Designing a minibinder for DNA polymerase III subunit epsilon

Target: MKTSFTAIDFETATSHHICSVGIVTFENGEIIDEYHALIKPPNNEYNWHNIKVHGITERHTQNMPSFNEIYPEIKKRIHGKTLVAHNESFDRNVLTKTMRDYSIDYSELNIAEKWVCTMKIYKAKGYKPANLNACCQQNNIQLEHHQALSDARACGKLFLIA

Starting binder: MTEEELEEEFEDFFRKVKEYSGIELTDDQKEQYESYLLDMAKDIPDEDLKDNSDYALEVFGEEVIEKLEDAFAELIKAIKEYLRSQ

In silico complex, binder last:
């Protein structure tokens, strides 16, 4: 149920290439772990619209680890967990394609093929719109929008009160 | 649907972006955004594509999202039709 779950959010540079991750683990209604990392995407390459949305640029990631270097930190936090994301099909696709690029088998994470989607939960509650910012505003949840850790934390809080 | 027909759909969309937001994209910016929408249409389940409109349109300004939703939906429909014909 909602006693143990892990909220996750990715920011992308271009295509499915991850440039930031936020992971927040909840147990019994309390945050017990928070993890945030900047990630150097392949060739440190960005498209304009992603930069405009989240503010992360080549300068921020030029000296950061690549995905395969940081993957152990990600795996240890999400392995075997109930994953939660706002608009989960986006984040799940990003993770799946990235793992494939590095020849890492998705099955080693021992997690569900589909994750819990807070956007779908809040649409079912009648929210219009049901984007992360709108849901947070209606529920007085603090949000630094498009910052991966803040987004993941807010997503987890939305799941707690759903 | 042909590539040329799809390009006309993108041009119509970018014209509305400029009209509602004032943002005029360069050719390179247009190509990058087109590639992004093609990937989204390929990779995201059809039932979830509507939910991605806010995220896709946010770059043009939160205040224009509602104004662009109908045009965006028509563009996504065109992209899906193009992909099916390939």
């Amino acid at each position: 149920m909602k006693t143990s779950f892990t909220a996750i959010d990715f920011e992308t540079a271009t295509s499915h290439h991850i440039c930031s991750v936020g992971i927040v683990t909840f147990e019994n209604g309390e945050i017990i772990d928070e993890y945030h990392a900047l990630i150097k995407p392949p060739n440190n390459e960005y498209n304009w619209h992603n930069i405009k949305v989240h503010g992360i640029t080549e300068r921020h990631t030029q000296n950061m680890p690549s995905f395969n270097e940081i993957y152990p930190e990600i795996k240890k936090r999400i392995h075997g967990k109930t994953l939660v994301a706002h608009n989960e099909s986006f984040d799940r696709n990003v993770l799946t394609k990235t793992m494939r690029d590095y020849s890492i088998d998705y099955s080693e994470l021992n997690i569900a093929e589909k994750w819990v989607c807070t956007m779908k939960i809040y649409k079912a509650k009648g929210y219009k719109p049901a984007n992360l910012n709108a849901c947070c505003q209606q529920n007085n949840i603090q949000l630094e929008h498009h910052q991966a850790l803040s987004d993941a934390r807010a997503c987890g809080k939305l799941f707690l009160i759903a | 649907m042909t590539e040329e027909e799809l390009e006309e759909e993108f041009e119509d969309f970018f014209r509305k972006v400029k009209e509602y937001s004032g943002i005029e994209l360069t050719d390179d910016q247009k190509e990058q955004y087109e590639s992004y929408l093609l990937d989204m249409a390929k990779d995201i389940p059809d039932e979830d594509l509507k939910d991605n409109s806010d995220y896709a349109l946010e770059v043009f300004g939160e205040e224009v999202i509602e104004k662009l939703e109908d045009a965006f939906a028509e563009l996504i429909k065109a992209i899906k039709e193009y992909l099916r014909s390939q």

The site spans a helical patch of the target from Trp48 to Val53, further helical surface around Phe90 and Met119, and neighbouring loops. All structures here are predicted, and every binding outcome is computed from them rather than measured. Changes are always in the binder, and the residues they contact are the target's.

1. Q: What do Q29M in helix 2, I44L in a loop and D54Y in helix 3 do to the starting design? A: Computed binding goes up, making this the current lead. Met29 keeps glutamine's contacts with the target's Trp48, and Leu44 meets Ser89 instead of Asn93. Tyr54 rests against Asn131 without aspartate's hydrogen bond. Extra nonpolar surface may help, but no change is tested alone.

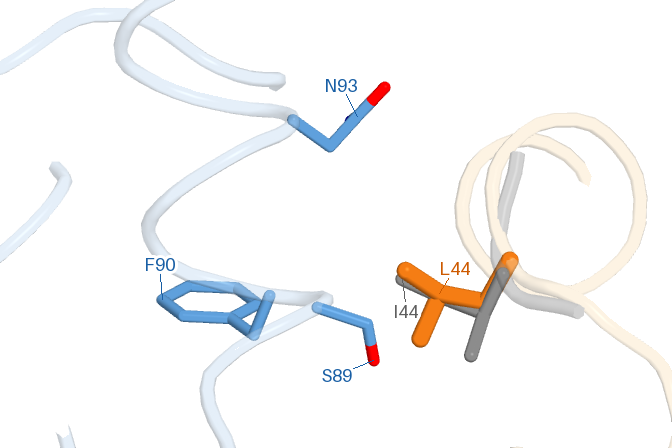
I44L beside target Ser89, Phe90 and Asn93, with the old side chain gray, the new one orange and target residues blue. These views use one predicted model apiece and draw its polar contacts as dashes; a bond that most other predictions lack is treated as absent in the text.

2. Q: What follows from Y36D in helix 2 and Y55E in helix 3? A: Predicted affinity rises, and both changes join the current lead. Tyr36 only leaned on the target's His49, whereas Asp36 hydrogen-bonds to Thr14, Asn47, His49, Asn50 and the Ser15 backbone. A compact carboxylate plausibly suits this cluster of donors. Glu55 trades tyrosine's broader contacts for Phe90.

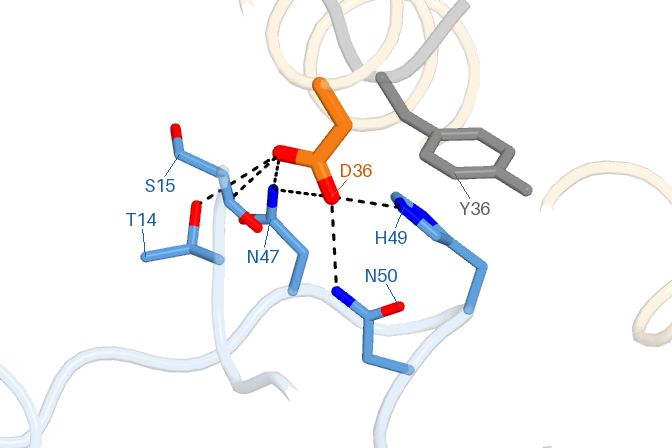
Y36D among target Thr14, Ser15, Asn47, His49 and Asn50.

3. Q: How do E55S and E58R, both in helix 3, compare with the current lead? A: Predicted binding is much weaker. Ser55 no longer reaches the target's Phe90. Arg58 lies against Val53 and His146 but lacks glutamate's hydrogen bond to His145. Either loss could matter.

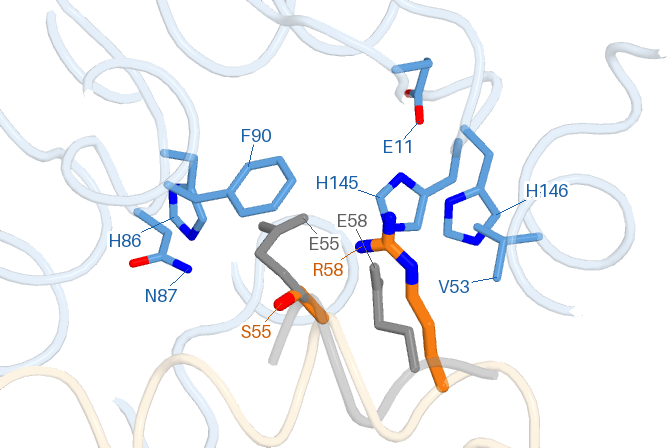
E55S and E58R near target Val53, Phe90, His145 and His146.

4. Q: What about F60I in helix 3 with E62Q in helix 4? A: The modelled interaction gets far weaker, and the binder cannot be placed reliably. Phe60 had grazed the target's Trp48, while Glu62 hydrogen-bonded to Asn131 and Asn133. With no dependable new contacts to compare, the cause stays open.

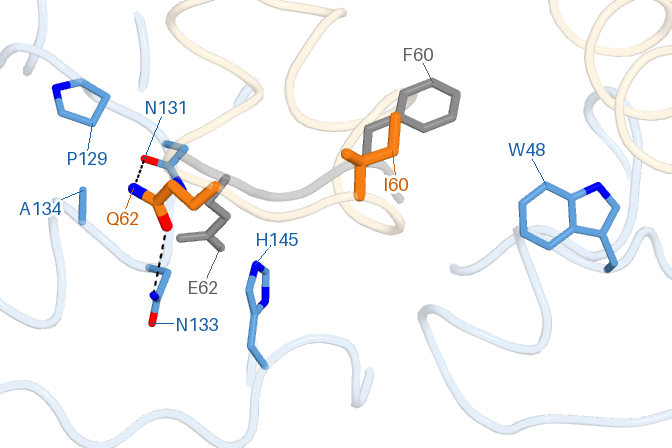
F60I and E62Q with target Trp48, Asn131 and Asn133.

5. Q: What happens with E31R in helix 2 and E55Q? A: Computed binding is about level, so the current lead stays. Neither residue at binder position 31 holds a lasting contact. Gln55 exchanges contact with the target's Phe90 for a hydrogen bond to Asn87, suggesting that position 55 need not be charged.

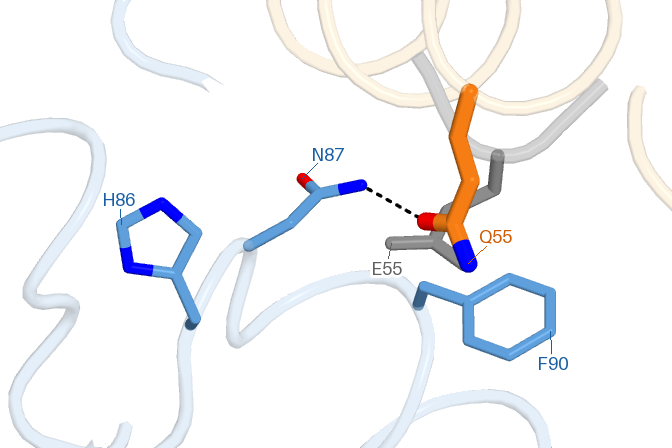
E55Q near target His86, Asn87 and Phe90.

6. Q: What is the effect of D43G in helix 2 with Y54D? A: Predicted affinity falls sharply, leaving no trustworthy binding geometry. Asp43 had salt bridges to the target's Lys97 and Arg100, and Tyr54 lay against Met119 and Asn131. The starting design accommodated Asp54, so suspicion leans toward glycine, which removes a charge and can destabilize a helix.

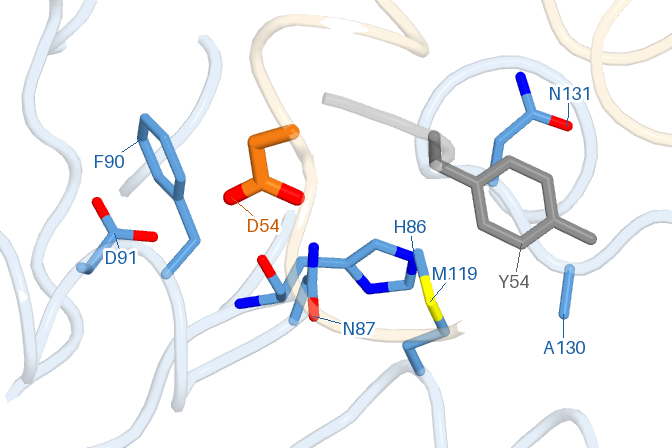
Y54D laid onto the earlier design's pose, near target Asn87, Met119 and Asn131.

7. Q: How does M29Y fare alongside E58R? A: Computed binding goes down steeply. The binder shifts, with Tyr29 meeting the target's Asn47 and His49 instead of Trp48, which the binder's Leu25 also releases. Arg58 swaps the His145 hydrogen bond for a salt bridge to Glu11, apparently too little to compensate.

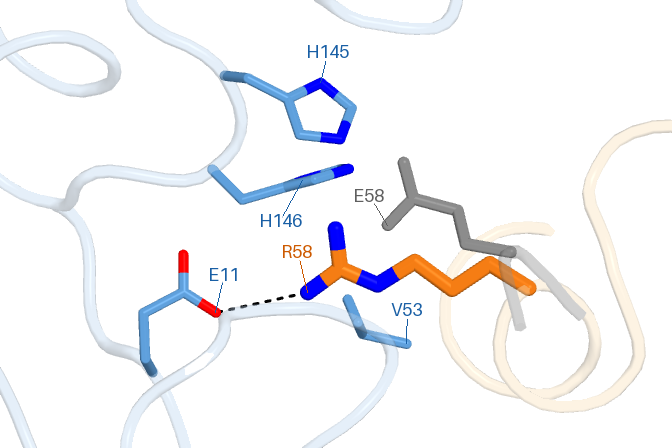
E58R near target Glu11, Val53, His145 and His146.

8. Q: What do D48N, E55W and E58K do together in helix 3? A: The modelled interaction gets much weaker. The binder's Asn48 loses aspartate's contact with the target's Ser89 and its salt bridge to Lys120. Trp55 spreads across His49, Val53 and Phe90, while Lys58 drops the His145 bond. The binder's Asp36 also loses contacts, so the ring may disturb that polar cluster.

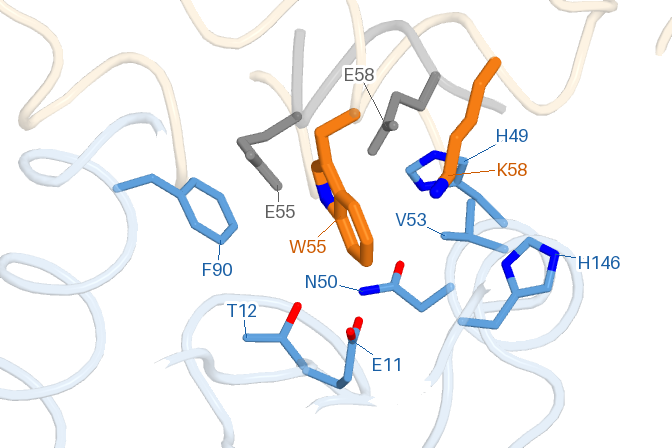
E55W and E58K near target His49, Val53, Phe90 and His146.

9. Q: What comes of Y33Q in helix 2 and D51Y in helix 3? A: Predicted binding is far weaker. Gln33 still touches the target's His49. Tyr51 lies along Met119, Lys120 and Lys123, but loses the Lys123 salt bridge and a backbone hydrogen bond to Asn87. An acid probably suits these lysines better.

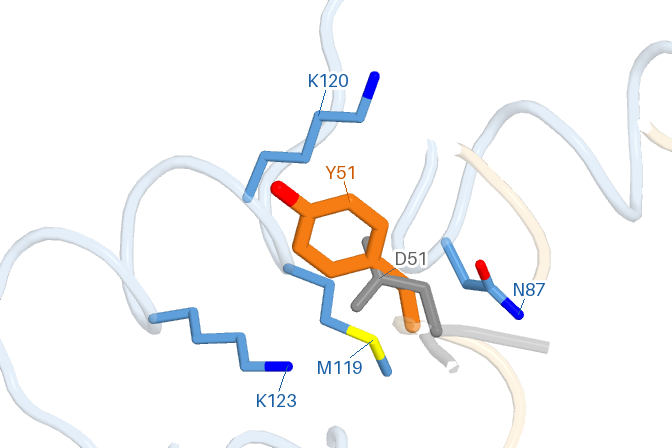
D51Y with target Asn87, Met119, Lys120 and Lys123.

10. Q: What about D39E and M40R in helix 2, plus Y54W? A: Predicted affinity falls a long way. Glu39 keeps the salt bridge to the target's Lys97 but loses the His16 hydrogen bonds. Arg40, like methionine, makes only glancing contacts, and Trp54 trades Met119 for Pro129. Hydrogen bonds from the binder's Asp36 also break, perhaps because the larger neighbours displace it.

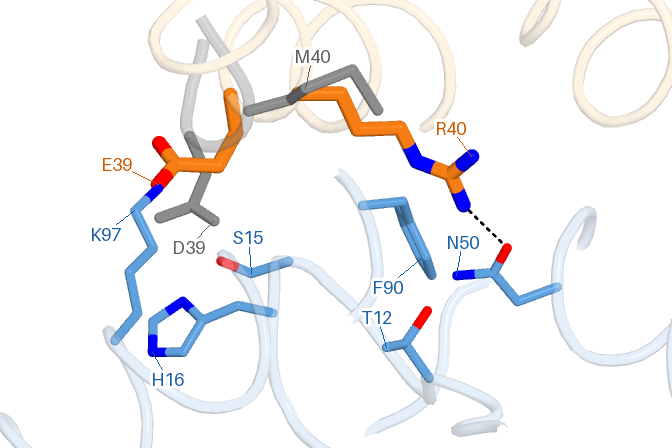
D39E and M40R near target Ser15, His16, Phe90 and Lys97.

11. Q: How does the design respond to M40Y and E58Y? A: Computed binding goes down heavily. Tyr40 gains contact with the target's Phe90 and a hydrogen bond to the Ser15 backbone, but may crowd the binder's Asp39, which lets go of Ser15 and His16. Tyr58 rests against His146 without the His145 bond.

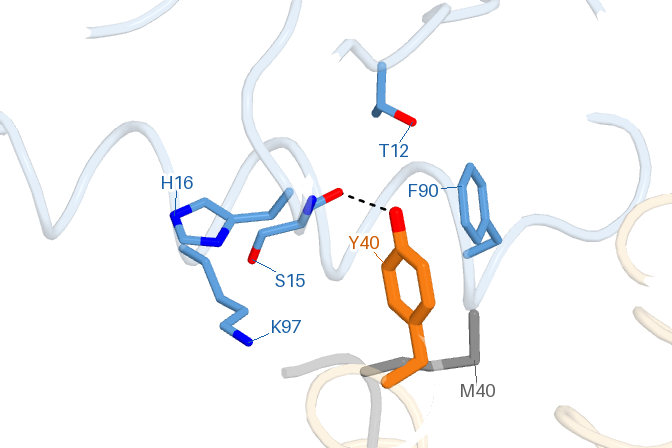
M40Y near target Ser15, His16, Phe90 and Lys97.

12. Q: What results from I23M in a loop and V59A in helix 3? A: The modelled interaction gets stronger, and this becomes the current lead. Met23 reaches the target's Trp48, where isoleucine had no stable contact. Ala59 gives up Val53 but retains Trp48, His49 and Lys52. A longer flexible chain and a smaller helix residue may together fit the tryptophan more snugly.

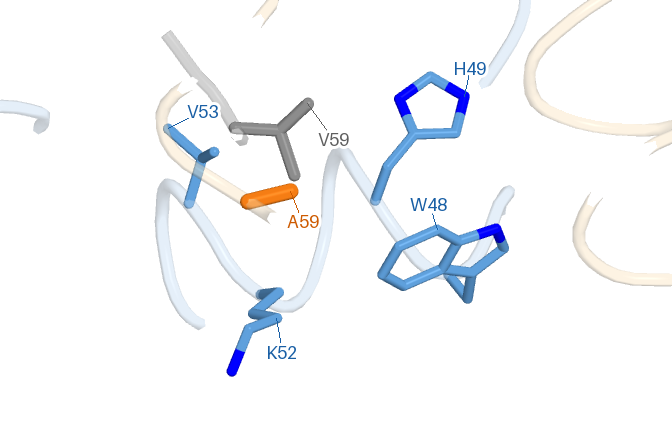
V59A against target Trp48, His49, Lys52 and Val53.

13. Q: What do Q32E in helix 2 and E58L do? A: Predicted binding is weaker. Glu32 keeps glutamine's hydrogen bonds but no longer nestles against the target's Asn47. In the current lead, Glu58 hydrogen-bonds to His146; leucine touches both that residue and Val53 but cannot supply the bond.

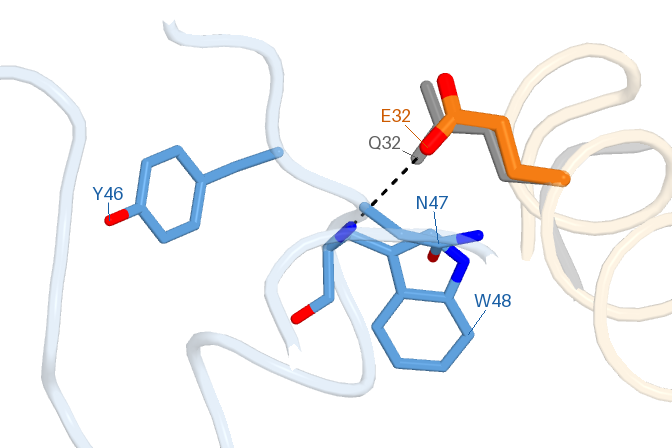
Q32E beside target Tyr46, Asn47 and Trp48.

14. Q: What if Q32E comes with K50E in helix 3? A: Predicted affinity falls. Binder position 50 stays clear of the target, while Glu32 loses a backbone hydrogen bond to Asn47. Q32E is the shared suspect with round 13, though K50E could act through overall charge.

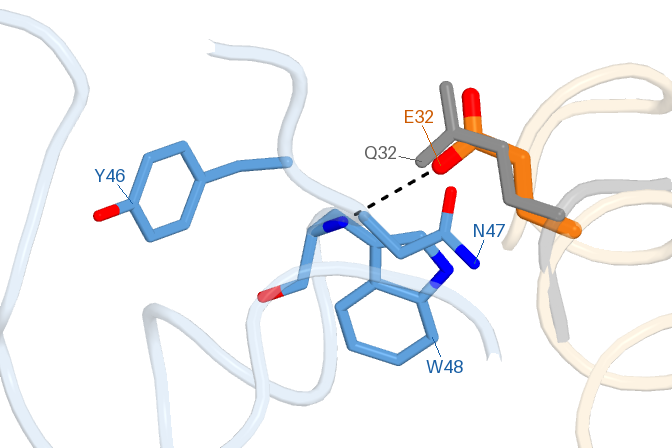
Q32E with target Tyr46, Asn47 and Trp48.

15. Q: What happens with Y33F and M40E in helix 2? A: Computed binding goes down. Phe33 preserves contact with the target's His49. Met40 sits against Phe90 in the current lead, but Glu40 only skims it, plausibly because a charge suits an aromatic face poorly.

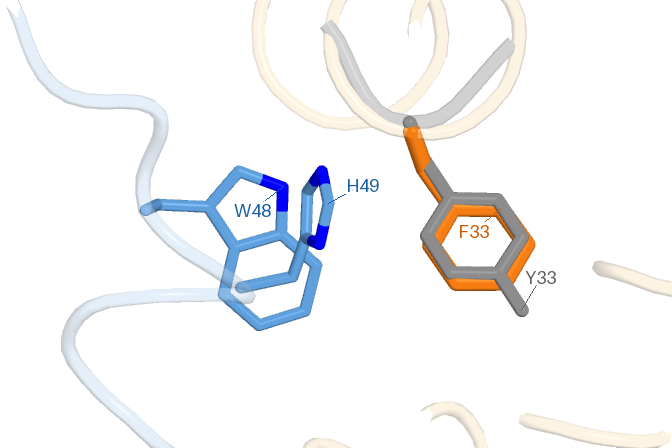
Y33F near target Trp48 and His49.

The best design comes from round 12 and carries I23M, Q29M, Y36D, I44L, D54Y, Y55E and V59A. Its interface is confidently modelled, and its predicted binding is far stronger than the starting design's.

Final binder: MTEEELEEEFEDFFRKVKEYSGMELTDDMKEQYESDLLDMAKDLPDEDLKDNSYEALEAFGEEVIEKLEDAFAELIKAIKEYLRSQ

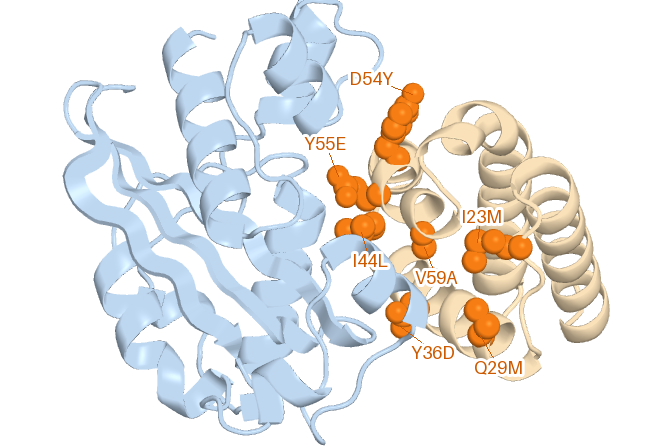
The whole final complex, with the target pale blue, the binder pale orange and side chains that differ from the start as orange spheres.

What does this target want? The predictions favor nonpolar binder residues around the target's Trp48: Met23, Leu25, Met29, Phe60 and a small Ala59, joined by neutral, hydrogen-bonding Gln32. They favor a compact Asp36 in the polar cluster around Asn47, His49 and Asn50, with Asp39 bonding to Ser15. The binder's Tyr33 covers His49, Met40 and Leu44 cover Phe90, and Tyr54 meets Pro129 and Asn131. Acids complete the interface, with the binder's Asp43 at Lys97, Glu47 and Asp51 at Lys123, Asp48 at Ser89 and Glu58 at His146.

The predictions argue against replacing Glu58 or Met40, removing the acids at binder positions 43, 48 and 51, charging position 32, or adding bulk near Asp36. Because changes always came in groups, each preference remains an inference.